User: The target is CXXX repeat peptide modification system protein.

Target sequence: MKREKVGVVTKEEGEEILKLYERKLALKEILPSLNSGLLSDEQKNELYEKVLLDTGRTNSAFQLWWDKKSSKYNWKFVENGQWTIDFDTNEIFLVTN

Starting nanobody, numbered sequentially: EVQLVESGGGLVQPGGSLRLSCTASGMTGEIFVMGWYRQAPGNQRELAATILENGDTIYADSVKGRFTISRDKNTVYLQMNSLKPEDTAVYYCHLFAWYRGGSVKEYWGQGTQVTVSS

A model of the two together, with the target as the first chain:
Amino acid sequence: MKREKVGVVTKEEGEEILKLYERKLALKEILPSLNSGLLSDEQKNELYEKVLLDTGRTNSAFQLWWDKKSSKYNWKFVENGQWTIDFDTNEIFLVTN
Amino acid sequence: EVQLVESGGGLVQPGGSLRLSCTASGMTGEIFVMGWYRQAPGNQRELAATILENGDTIYADSVKGRFTISRDKNTVYLQMNSLKPEDTAVYYCHLFAWYRGGSVKEYWGQGTQVTVSS
Repeated sequence: MKREKVGVVTKEEGEEILKLYERKLALKEILPSLNSGLLSDEQKNELYEKVLLDTGRTNSAFQLWWDKKSSKYNWKFVENGQWTIDFDTNEIFLVTN
Repeated sequence: EVQLVESGGGLVQPGGSLRLSCTASGMTGEIFVMGWYRQAPGNQRELAATILENGDTIYADSVKGRFTISRDKNTVYLQMNSLKPEDTAVYYCHLFAWYRGGSVKEYWGQGTQVTVSS
């Protein structure tokens, strides 16, 4: 696996994507909690639908960030490569096999 | 440390109204859902009403049209109108909060008694 620095984003841009990433994790963690015995089946289904809708919006915003920033900064791209971010440095890496 | 401080319970006659409030103090995370569960003697605790961070609400069928939940930042309110003896219960404030790093925590208040007596 090869990892090459191809860019850097601003602190503000890095915080945007970090919050989206952390929300993705939190939404995954909340889903099992909705299976407690304290909700009726209808209440559980309604809350579950709202969480899944929020998850979809969060995933879309996460992908949109990548689309916008890759267009703004014109990072190097290769077929079957993936971009990653280091949340501590805001550096963007191209990962290839 | 997060603490849930409830107020507004009491004794009312059937058809009366009460307004519960609950404030989450010490919050460093963001509220995902916040609301009210209730427990009558001998029964299991059940959801009465909850509100999500985006403002969407969920009500038990038994309270729809009579109870209204609302939220202002870290405080949630439950306006309870047309109260019935069946609404007699301890009402517990409840929230899920999410935090940096993606963790989620659940919090419960100590409860406030609502008694509807006829």

Expert: All structures and effects on binding here are computed predictions, not measurements.

User: The first trial is E53R, I58L and G102V. Glu53 pairs with target Arg23, Ile58 rests against target Glu46, Leu47 and Lys50, and Gly102 shares a backbone hydrogen bond with target Ala26. What happens?

Expert: This variant is expected to be a far weaker binder, so the start remains the working design. No reliable pose emerges. Arg53 might repel target Arg23, but the mutations cannot be judged separately.

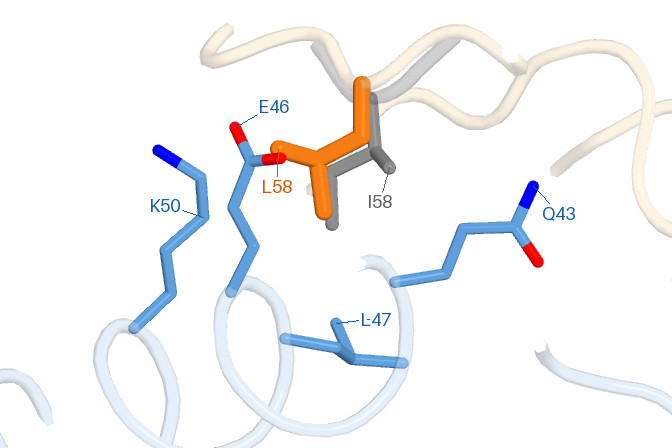
I58L laid onto the earlier pose, old side chain gray and new orange, with target Gln43, Glu46, Leu47 and Lys50 in blue. Only one of the repeated predictions is pictured each time, with dashes for its possible hydrogen bonds; some don't hold up in repeat predictions, and the text doesn't count them.

User: What about F96V, R100Q and G101S? Phe96 touches target Ile30 and Ser33, Arg100 forms a salt bridge with target Glu15, and Gly101's backbone bonds to target Glu22.

Expert: Expect a much weaker binder, with no dependable placement. Losing both ring packing and a charge pair could explain it.

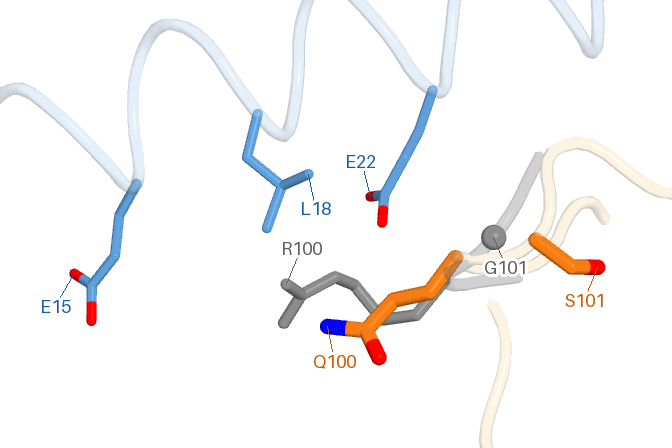
R100Q and G101S with target Glu15, Leu18 and Glu22.

User: And L52F with G101D? Leu52 contacts target Leu47 and Lys50, while Gly101 has that backbone bond.

Expert: The result is expected to be a weaker binder. Phe52 keeps the same neighbors, but Asp101 loses the bond, perhaps repelled by target Glu22.

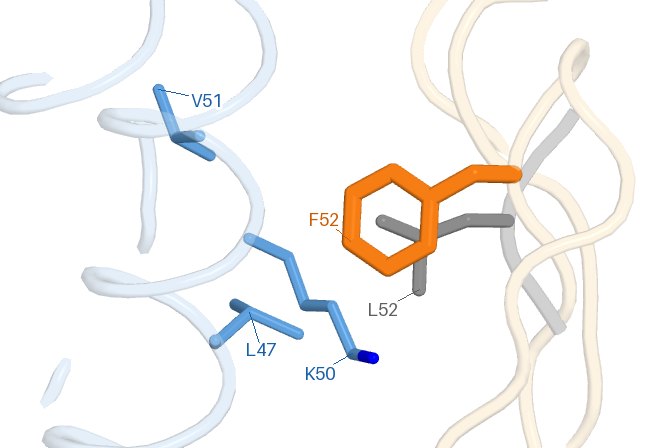
L52F with target Leu47, Lys50 and Val51.

User: What does V33L do in CDR1, where Val33 has no lasting target contact?

Expert: It is expected to give a stronger binder, and becomes the working design. Leu33 reaches target Leu47, and Phe96 gains target Leu34. The longer side chain probably fills hydrophobic space.

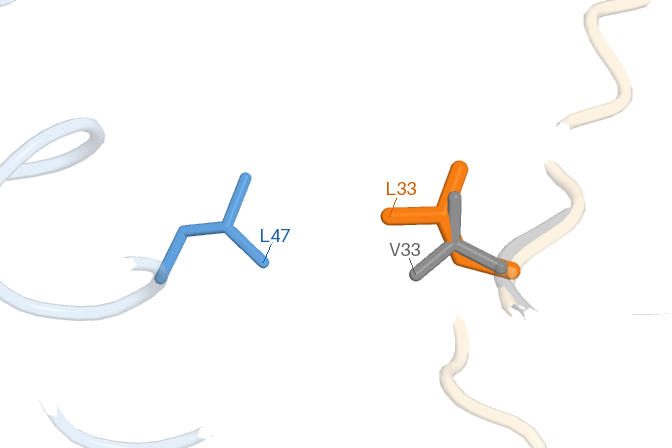
V33L with target Leu47.

User: Next come F32R and I58H. Phe32 lies against target Leu27, Ile30 and Val51, and Ile58 against the helix carrying target Leu47.

Expert: A far weaker binder is expected, and its pose is uncertain. Both mutations put polar groups against largely hydrophobic surfaces, a likely cost.

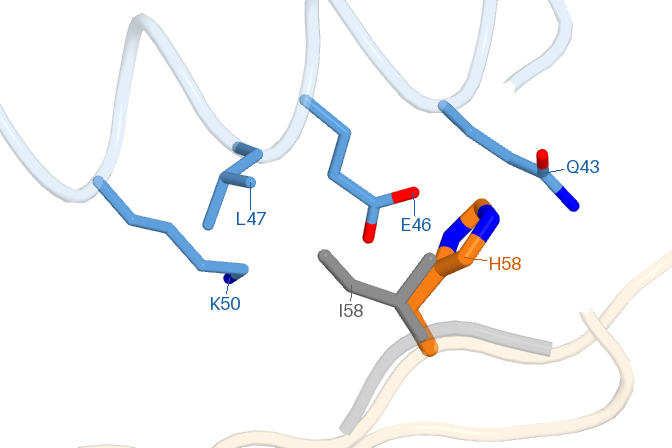
I58H laid onto the earlier pose, with target Gln43, Glu46, Leu47 and Lys50.

User: How about F32Y and M34F? Phe32 occupies that same patch, while Met34 makes no regular target contact.

Expert: This is expected to be a stronger binder, and both mutations carry forward. Tyr32 keeps the packing and adds a hydrogen bond to target Asp54. Phe34 stays off the target, and Leu33 switches from target Leu47 to Leu34. The hydroxyl plausibly helps, though Phe34 could contribute indirectly.

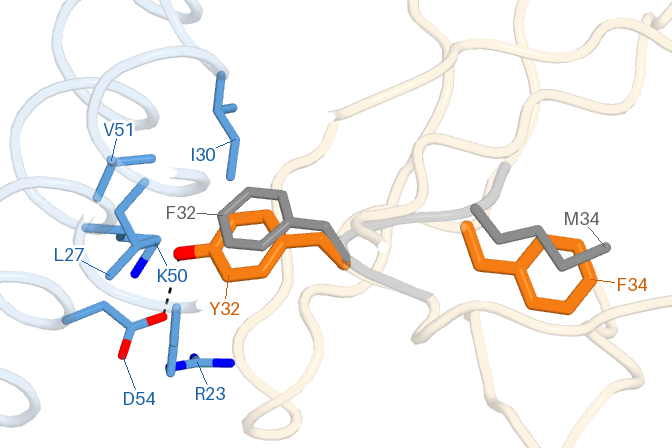
F32Y and M34F with target Arg23, Leu27, Ile30, Lys50, Val51 and Asp54.

User: Then Y32N and F96I? Tyr32 has those contacts, and Phe96 touches target Ile30, Ser33 and Leu34.

Expert: The pair is expected to make a much weaker binder. Asn32 retains only target Ile30, and Ile96 only target Leu34. The smaller side chains seem unable to cover the patch.

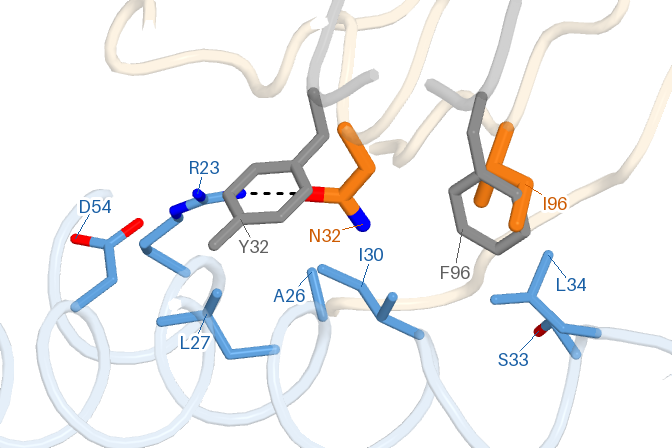
Y32N and F96I with target Arg23, Ala26, Leu27, Ile30, Ser33, Leu34 and Asp54.

User: And Y32I alone, replacing the ring that reaches target Asp54?

Expert: Again, a far weaker binder is expected. Ile32 touches just target Ile30. Since phenylalanine also spanned the patch, an aromatic ring's reach appears to matter beyond hydrophobicity alone.

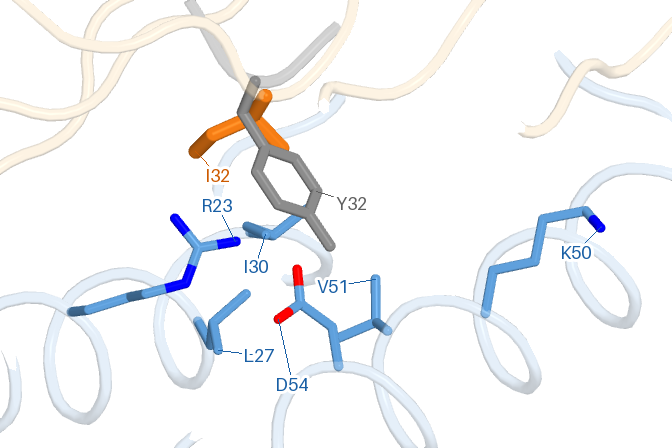
Y32I with target Arg23, Leu27, Ile30, Lys50, Val51 and Asp54.

User: What of E53L and F96R? Glu53 pairs with target Arg23 but sits near the like-charged target Asp54. Phe96 covers target Ile30, Ser33 and Leu34.

Expert: That design is expected to be a weaker binder. Leu53 loses contact, and Arg96 trades packing for a hydrogen bond to target Ser33. Those losses probably outweigh any relief from repulsion.

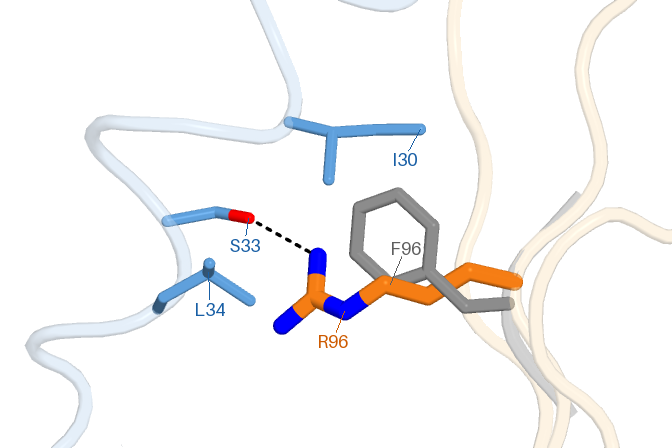
F96R with target Ile30, Ser33 and Leu34.

User: Consider D56E, F96Y and G102Y. Asp56 pairs with target Lys50, Phe96 sits as before, and Gly102 bonds to target Ala26.

Expert: Together they are expected to give a far weaker binder. Glu56 preserves the salt bridge. Tyr96 hydrogen-bonds to target Ser33 but leaves its hydrophobic partners, while Tyr102 meets target Glu22 and Leu25 without the backbone bond. Either exchange could be costly.

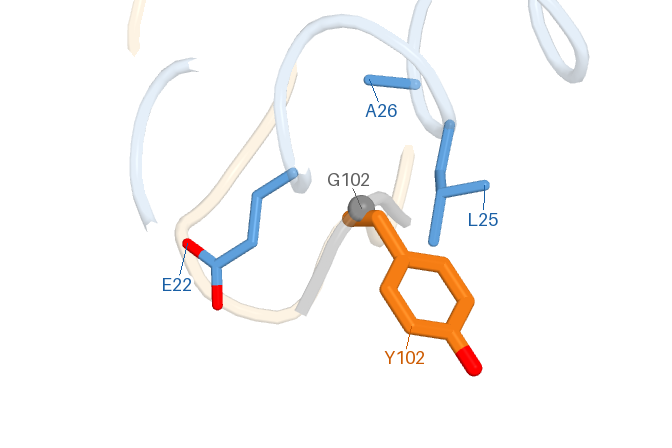
G102Y with target Glu22, Leu25 and Ala26.

User: What about L52Y, D56Q and G102E? Leu52 and Asp56 both contact target Lys50, and Gly102 holds target Ala26.

Expert: A much weaker binder is expected. Tyr52 hydrogen-bonds to target Asp54 and the backbone of target Lys50, but Gln56 loses the salt bridge and Glu102 disengages. The new bonds apparently cannot compensate.

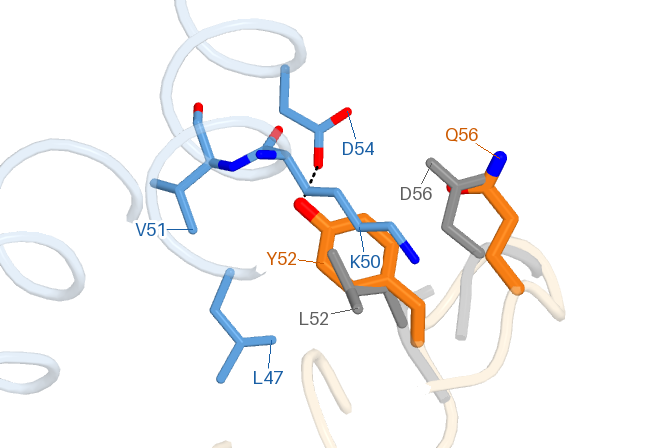
L52Y and D56Q with target Leu47, Lys50, Val51 and Asp54.

User: And L33R, Y59N and G102D? Leu33 touches target Leu34, Tyr59 grazes target Gln43, and Gly102 has its backbone bond.

Expert: This is expected to be a far weaker binder. None of the new residues holds a contact, and the pose shifts. Charges may be poorly tolerated at the closely fitted positions 33 and 102.

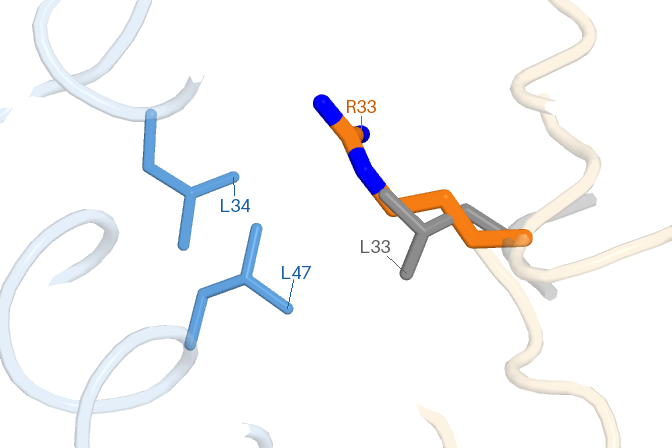
L33R with target Leu34 and Leu47.

User: How does Y59I fare, given Tyr59's marginal contact with target Gln43?

Expert: It is expected to be about as strong a binder, so the working design keeps Tyr59. Ile59 has no persistent contact, suggesting this position contributes little.

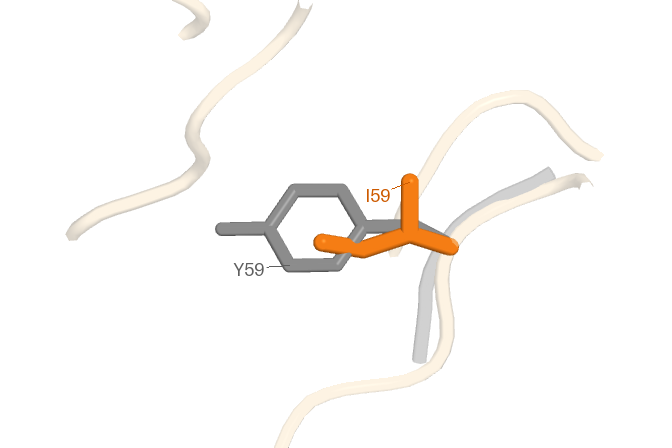
Y59I, with no target residue near enough to draw.

User: What about I58Y? Ile58 nestles among target Gln43, Glu46, Leu47 and Lys50.

Expert: Expect a weaker binder. Tyr58 hydrogen-bonds to target Gln43 and still touches Glu46, but gives up target Leu47 and Lys50. Compact, branched isoleucine probably fits this helix better.

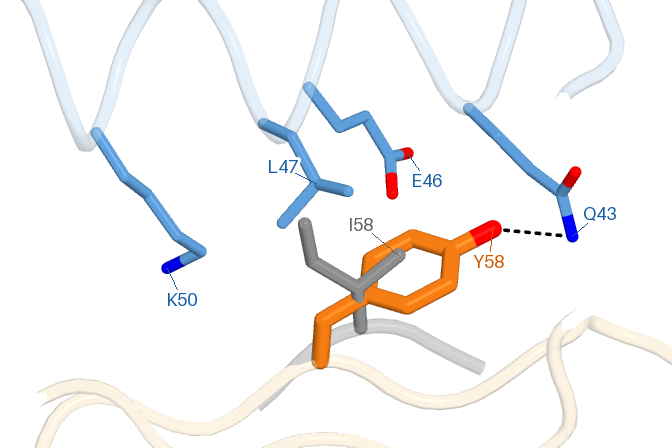
I58Y with target Gln43, Glu46, Leu47 and Lys50.

User: And Y32R with I58K? Tyr32 covers the patch around target Ile30, and Ile58 sits on that helix.

Expert: The variant is expected to be a far weaker binder, and cannot be placed reliably. Burying positive charges against hydrophobic surfaces is a plausible cause.

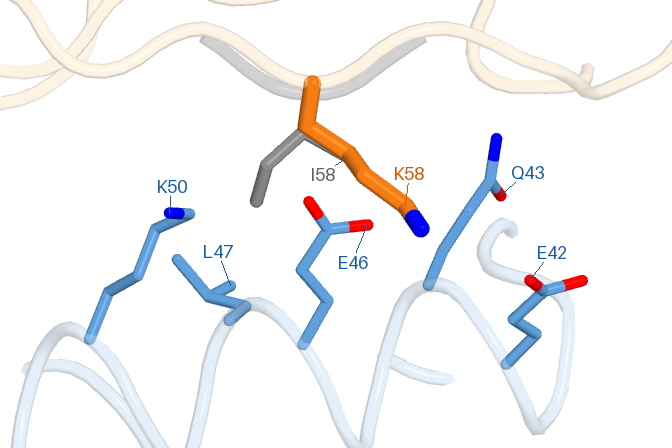
I58K laid onto the earlier pose, with target Glu42, Gln43, Glu46, Leu47 and Lys50.

User: Next are L52I, N54D and W98F. Leu52 touches target Lys50, Asn54 brushes target Arg57, and Trp98 lies on target Lys19, Glu22, Arg23 and Ala26.

Expert: This is expected to be a stronger binder, and becomes the working design. Ile52 contacts target Leu47 and Lys50, while the nanobody's Asp54 only grazes that lysine. Phe98 settles against target Ala26, Leu27 and Ile30. That more hydrophobic setting may suit the ring, though no mutation is isolated.

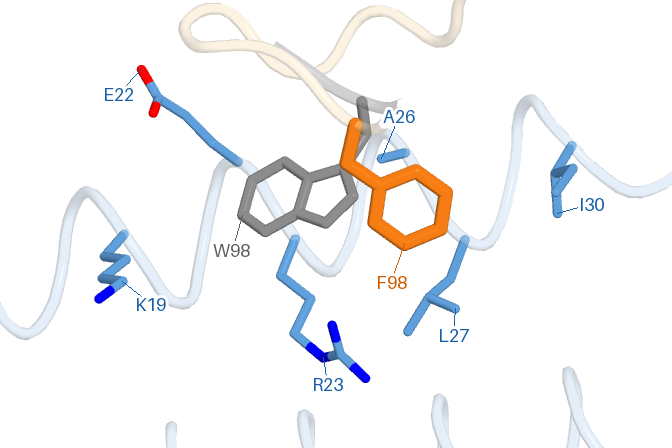
W98F with target Lys19, Glu22, Arg23, Ala26, Leu27 and Ile30.

User: What do D54N and F98W do? The nanobody's Asp54 skims target Lys50, and Phe98 touches target Ala26, Leu27 and Ile30.

Expert: They are expected to yield a weaker binder. Asn54 brushes target Arg57, and Trp98 returns to target Lys19, Arg23 and Ala26. Ile52 remains, so at least one of the reverted positions matters, more likely 98 given its contacts.

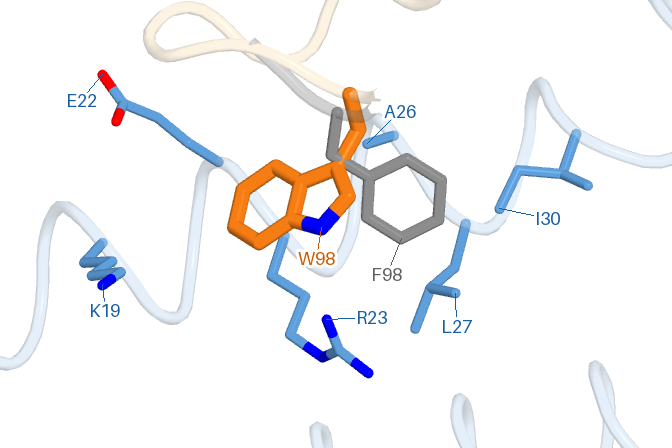
F98W with target Lys19, Glu22, Arg23, Ala26, Leu27 and Ile30.

User: Which design is best overall?

Expert: The one carrying F32Y, V33L, M34F, L52I, N54D and W98F, expected to be a far stronger binder than the start, with a confidently predicted interface.

Final sequence: EVQLVESGGGLVQPGGSLRLSCTASGMTGEIYLFGWYRQAPGNQRELAATIIEDGDTIYADSVKGRFTISRDKNTVYLQMNSLKPEDTAVYYCHLFAFYRGGSVKEYWGQGTQVTVSS

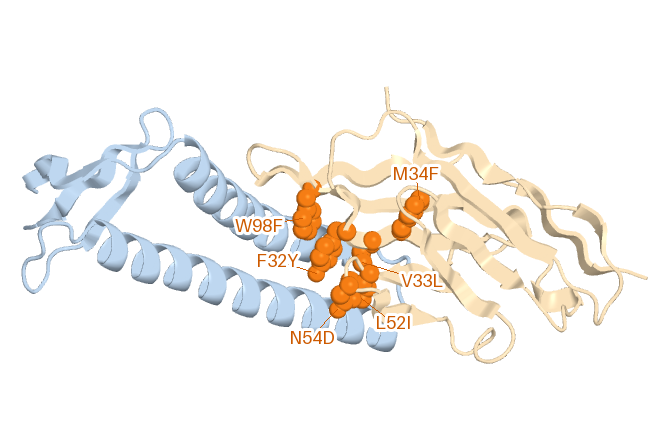
The final complex, target pale blue and nanobody pale orange, with changed side chains as orange spheres.

User: What does this target want from a binder?

Expert: The predictions favor hydrophobic coverage of its helices: aromatic Tyr32, Phe96 and Phe98 around target Ile30, and aliphatic Leu33, Ile52 and Ile58 around target Leu47. Framework Tyr37, Gln44, Leu47 and Trp108, never varied, hold the loop around target Leu38.

The favored design also keeps Glu53, Asp56 and Arg100 opposite target Arg23, Lys50 and Glu15, and glycines at 101 and 102 for backbone bonds, although these were changed only in combinations. The predictions argue against removing the ring at 32, placing tyrosine at 58, putting charges on the hydrophobic patches, or trading packing for a hydrogen bond.